Scientist: The target is progestin and adipoQ receptor family member 4.

Target sequence: MTCPLRSSRVMGNCLPPPGLALLGFLVLLPMTMPWGQLGKDRWLGGTHCVACLAPPAGSVLYHLFMCHQGGSPVYTRLLALDMCGVCLVNTLGALPIIHCTLACRPWLRPAALVGYTVLSGVAGWRALTAPSTSARLRAFGWQAAARLLVFGARGVGLGSGAPGSLPCYLRMDALALLGGLVNVARLPERWGPGRFDYWGNSHQIMHLLSVGSILQLHAGVVPDLLWAAHHACPPD

Starting binder: VLFLKLLILLFIELFDPDGPFMQQIIKQYEKYLNENDDLSDDEKEEFKKEIEKMKKQPKFVHNLLKKIYDKLFN

Modelled complex:
Amino acid sequence: MTCPLRSSRVMGNCLPPPGLALLGFLVLLPMTMPWGQLGKDRWLGGTHCVACLAPPAGSVLYHLFMCHQGGSPVYTRLLALDMCGVCLVNTLGALPIIHCTLACRPWLRPAALVGYTVLSGVAGWRALTAPSTSARLRAFGWQAAARLLVFGARGVGLGSGAPGSLPCYLRMDALALLGGLVNVARLPERWGPGRFDYWGNSHQIMHLLSVGSILQLHAGVVPDLLWAAHHACPPD
Amino acid sequence: VLFLKLLILLFIELFDPDGPFMQQIIKQYEKYLNENDDLSDDEKEEFKKEIEKMKKQPKFVHNLLKKIYDKLFN
């Protein structure tokens, strides 16, 4: 035993917020997904729910072991766990979006799904091996560019999907970008080191922004999957 | 403490059947039902049942979270 944990105080301050987010989404997301209307696309509903739960789950693991006194190698592994959650939501969260955007393109849709998954794997590996926070953000930049191409296709009429979903996806990425920038800049604790150890630090602000981002993703995916399940493709 | 309080208040709002999040989803369901000419009468009835569940099922969790909030912070 290398670290005696003060489970009541440390867990009471660090664990309940990400645990509440995980439990809240575990109930909310399946409750608001129209499983009976998804037909063969039910797996995308499941994929979406897993994607949205990954960041809170990674955050719970990170905060549960945050007081471990193993030094820099332990901190690096815990950061990798948090990054795995980000990688999962960036990968799995976009699959329903790509599926619906390319719903009437039978060859392009599978290619784009596989291509995005491969790109996401490369981005995730580069983010996990990155030497700095800025390098990690750049590694995710290529993945974000691919998502912006998908969003652009919807915006100019080249893609398909529910018309109300695109604004939700744009807000999703804006909130995620803001969270990433706050974390890289370490803004509140940069201006007052120590004052933000328990709340208001850049990491906690990132968690709030990620909850908002997940809610926007969910608000967009529900109508998209309803659209895809009942949409007839026009004849060529 | 403040962070936990804010998060509980957020989920109280999210599970409120009359709140902005649930109403946004319900309105999207209703818009899809009303604008889609291809749905059969059976499909429309099934969809209306799902909308009704979404108006009722979250209320239990909403009330539970309100009770938890009151015990923790009041």

All structures and binding effects here are computed predictions, not measurements. What happens with Y to M at binder position 29 and F to Y at 47?

Colleague: The variant scores level with its parent, the starting binder. M29 keeps target L226 but loses P34, V222 and the hydrogen bond to T32's backbone. Y47 adds target H230, so gains may offset losses.

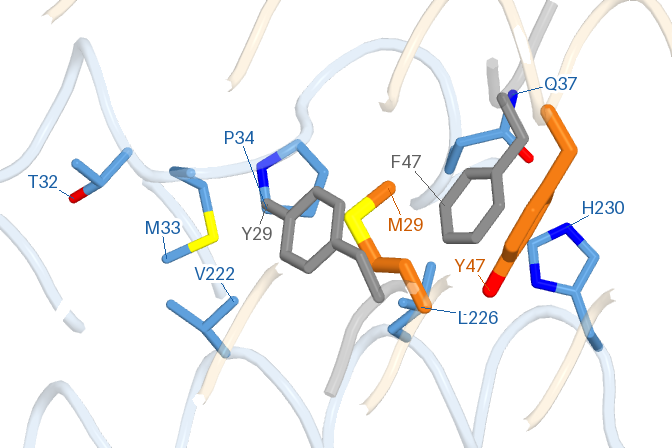
Y to M at 29 and F to Y at 47 near target T32, L226 and H230, with old side chains gray, new ones orange and target residues blue. The close-ups each come from a single predicted structure, whose polar contacts are dashed; the text goes by what most predictions agree on, which may be fewer bonds.

Scientist: And Q to R at position 24?

Colleague: That scores above the parent and is carried forward. Glutamine only grazes target C168 and A219, while arginine sits near the similarly charged target R171. These contacts don't explain the gain.

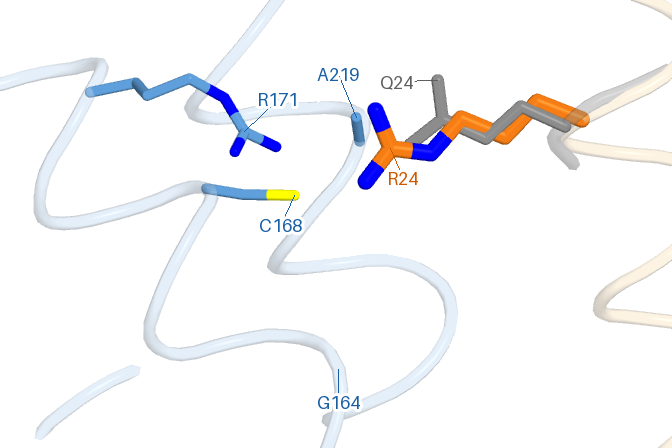
Q to R at 24, beside target C168, R171 and A219.

Scientist: What about R to D at position 24?

Colleague: It scores about even, so arginine stays. Aspartate removes the like-charge pairing with target R171 but makes no lasting contact. Positive charge seems unnecessary here.

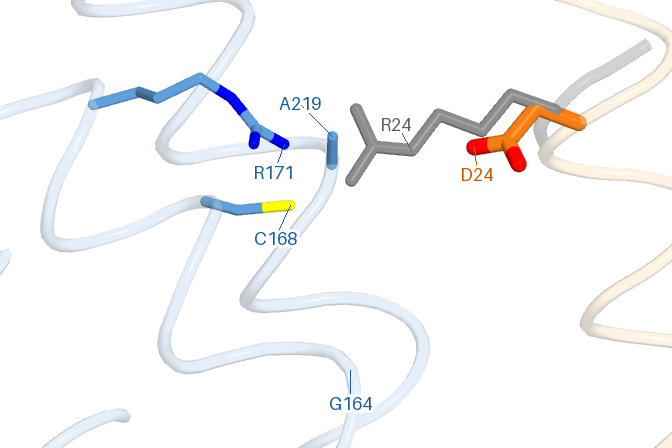
R to D at 24, near target C168 and R171.

Scientist: How does Q to L at position 28 fare?

Colleague: Level with the parent, and it isn't kept. In the binder's second helix, leucine retains target P223 and adds L226, while binder F47 loses that same L226, perhaps an even trade.

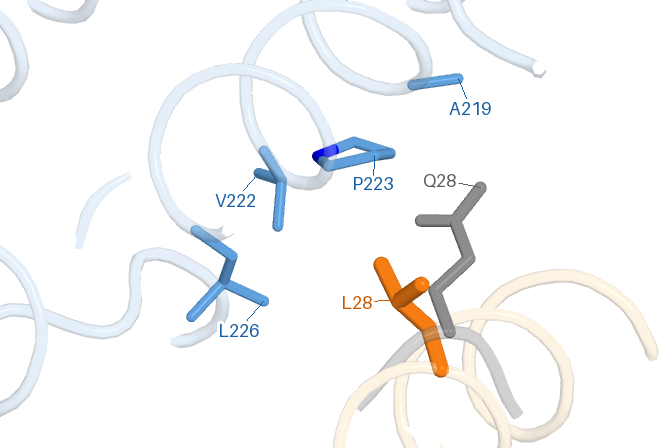
Q to L at 28, with target P223 and L226.

Scientist: Take F to W at position 3 with F to D at 11.

Colleague: The pair scores far below the parent. Both phenylalanines lie in the first helix, F3 against target P17 and L208, F11 against target A21, G24 and F25. The variant can't be placed reliably on the target. Burying aspartate's charge against that nonpolar patch is a plausible cause, though neither edit is isolated.

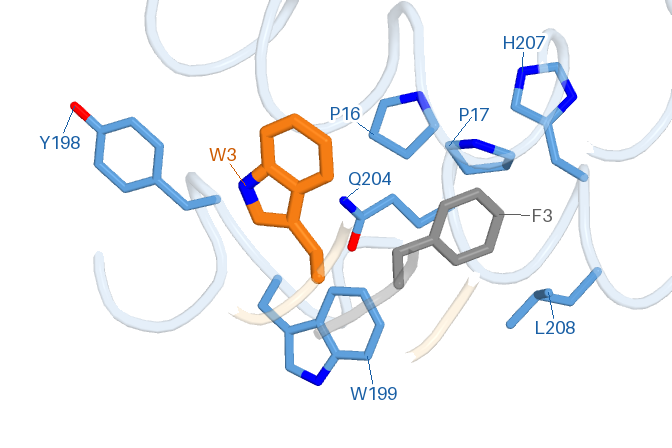
F to W at 3, near target P17 and L208.

Scientist: And M to H at position 22 with L to V at 65?

Colleague: This also falls far below the parent, with no dependable bound arrangement. Binder M22 rests on target T32, while binder L65, in the third helix, has no regular target partner. Histidine might fit poorly, or valine might weaken the binder's fold.

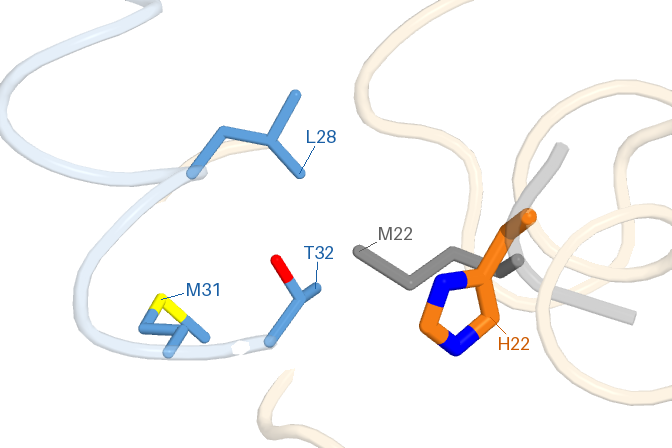
M to H at 22, by target L28, M31 and T32.

Scientist: What of Y to Q at position 32 with Q to E at 57?

Colleague: They score much like the parent, which stays. Q32 keeps target L226 but loses tyrosine's packing and hydrogen bond with H230, and E57 loosens the contact with target M31. Binder N36 replaces L39 against target H230, possibly compensating.

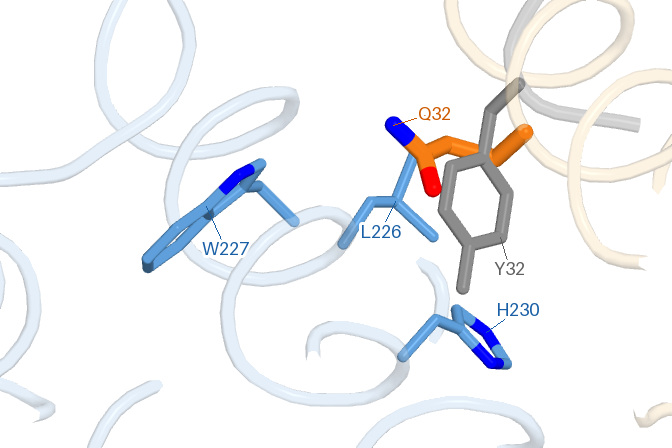
Y to Q at 32, alongside target L226 and H230.

Scientist: What does F to E at position 3 do?

Colleague: It scores above the parent and replaces it. Glutamate keeps target P17, trades L208 for Q204 and H207, and hydrogen-bonds to H207. Binder L7 picks up target L208. A polar side chain may suit those polar neighbors, with leucine covering the greasy surface.

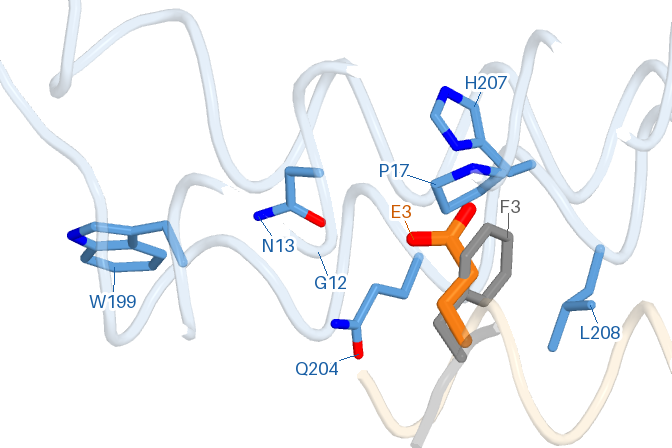
F to E at 3, among target P17, Q204 and H207.

Scientist: And L to V at position 14 with Y to K at 29?

Colleague: Together they score above the parent, and both are kept. V14 meets target L28 and L215 as leucine does. K29 preserves the hydrogen bond to target T32's backbone but sheds the ring's packing on P34, V222 and L226. Binder L6 gains target L208, and binder L7 gains target A21 and V211, though other contacts go. The first helix may sit better, but neither edit can take sole credit.

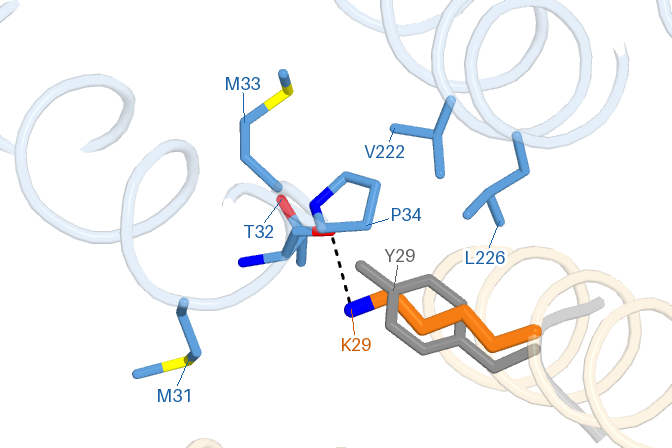
Y to K at 29, near target T32, P34 and L226.

Scientist: How about N to Y at position 36?

Colleague: The variant ties with the parent, so asparagine remains. In this binder loop, tyrosine still touches target H230 but loses the hydrogen bond, while binder F47 regains target L226.

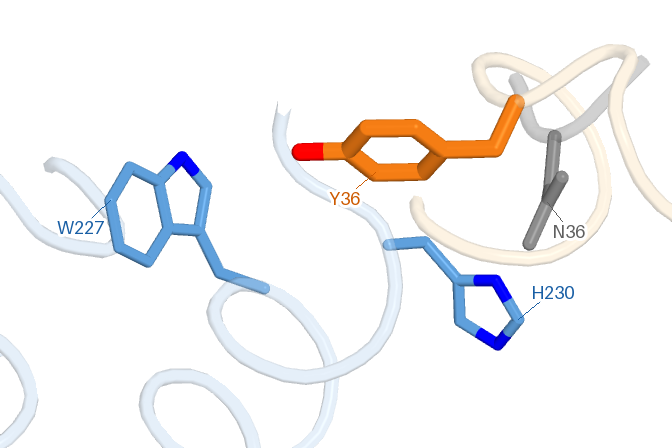
N to Y at 36, beside target W227 and H230.

Scientist: Consider R to Y at position 24 with Q to I at 57.

Colleague: They score level with the parent and aren't kept. Y24 retains target C168 and exchanges a hydrogen bond to G164's backbone for packing on A219. I57 firms up a faint contact with target M31. These nonpolar contacts bring no net predicted benefit.

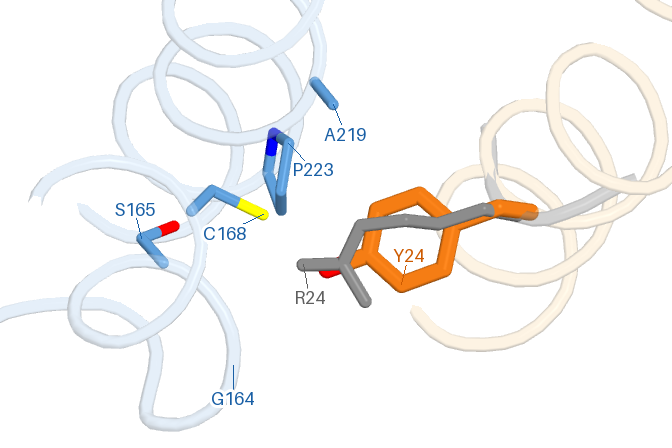
R to Y at 24, with target G164, C168 and A219.

Scientist: And V to F at position 1 with L to I at 7?

Colleague: That variant scores below the parent. Neither residue at position 1 holds a target contact. I7 keeps target P17, L20 and L208 but loses A21 and V211, and binder E3 loses its hydrogen bond to target H207. Those losses may contribute, but either edit could be responsible.

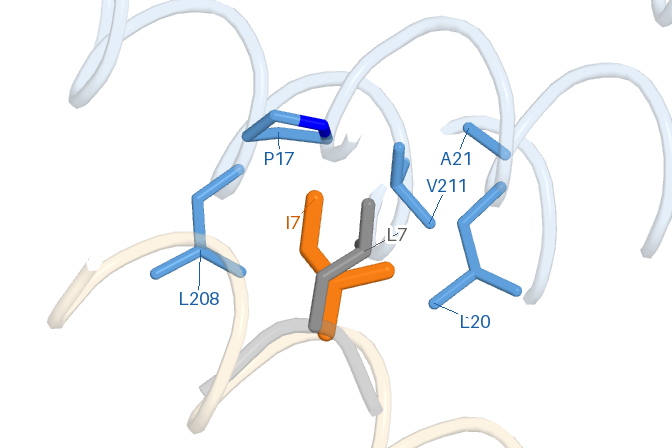
L to I at 7, among target P17, A21 and V211.

Scientist: What about V to M at position 1 with P to A at 58?

Colleague: This scores far above the parent, and both edits carry forward. M1 just brushes target W199, where valine has no partner, and A58 nearly loses proline's contact with target M31. Binder R24 shifts its hydrogen bonding from target G164 to S165 and the backbone of P163. Such changes hardly explain so large a gain. Replacing proline may steady the third helix, though the edits aren't separated.

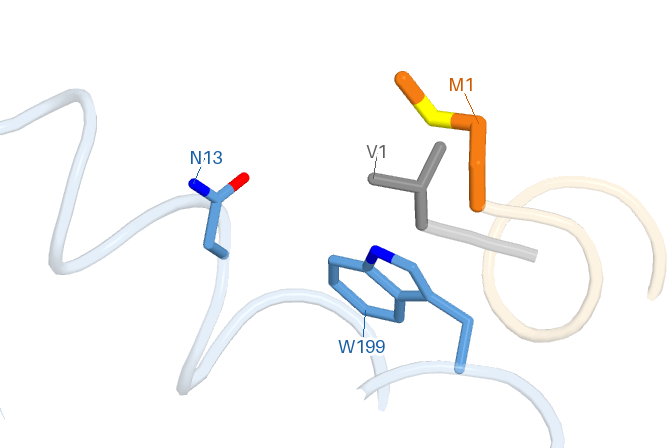
V to M at 1, near target N13 and W199.

Scientist: And F to V at position 15?

Colleague: It scores about the same, and the parent stands. Phenylalanine covers target V27, L28 and M31, whereas valine scarcely reaches L28, so that packing appears dispensable here.

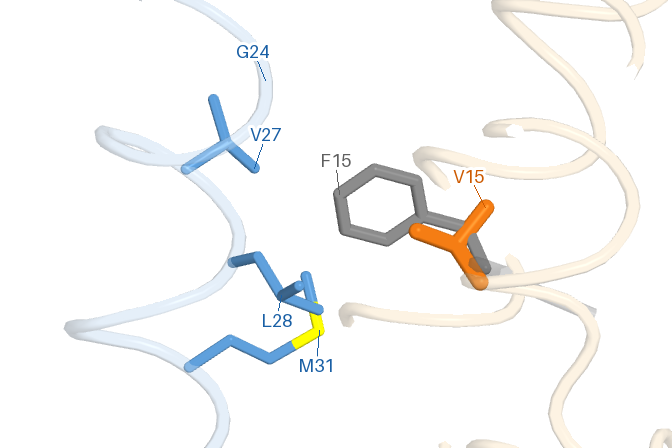
F to V at 15, by target V27, L28 and M31.

Scientist: What does L to I at position 7 do alone?

Colleague: It scores level with the parent, so leucine stays. Isoleucine keeps target P17 and L20 but loses A21, L208 and V211. The earlier drop may therefore reflect binder F1, the combination or the different parent.

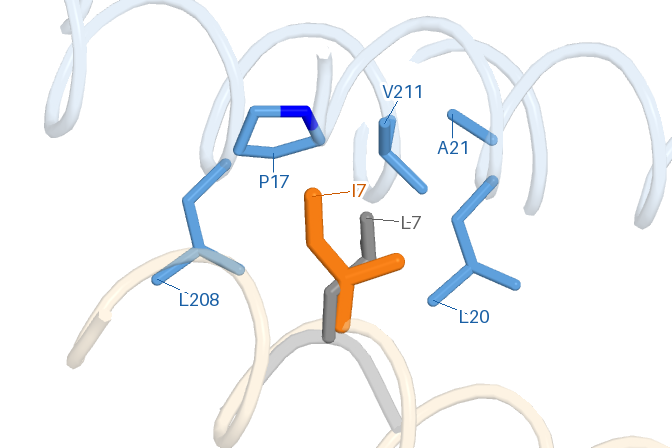
L to I at 7, with target P17, L20 and L208.

Scientist: Which design ranks highest overall?

Colleague: The one carrying M1, E3, V14, R24, K29 and A58, which scores far above the start in predicted binding: MLELKLLILLFIEVFDPDGPFMQRIIKQKEKYLNENDDLSDDEKEEFKKEIEKMKKQAKFVHNLLKKIYDKLFN

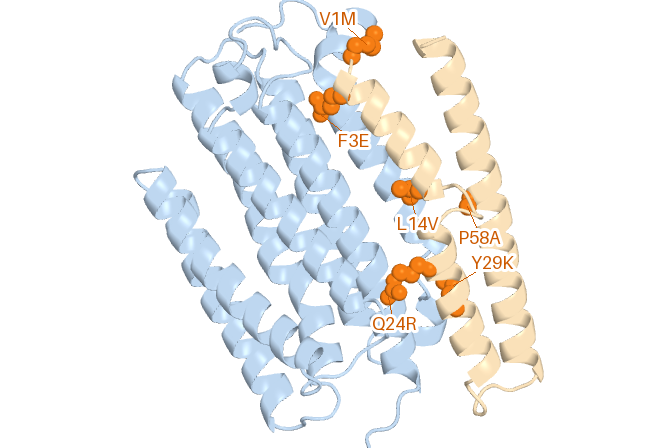
The whole complex, with the target pale blue, the binder pale orange and side chains that differ from the start as orange spheres.

Scientist: So what does this target want from a binder?

Colleague: The predictions favor a nonpolar face on the first helix, with binder L7, F11 and V14 against the target's helical surface around L20, A21, L28, V211 and L215. At its edge, binder position 3 prefers glutamate to phenylalanine, near target Q204.

In the second helix, binder F21 covers target L28 and L215, binder M22 and I25 rest on target T32, and binder K29 donates a hydrogen bond to that threonine's backbone. Binder Q28 and Y32 extend the interface to target L226. Binder position 24 accepts arginine, aspartate or tyrosine, and positions 15, 28, 36 and 57 also tolerate change.

In the binder, M1 with A58 and V14 with K29 are favored as pairs. The combinations to avoid are W3 with D11, H22 with V65 and, less severely, F1 with I7.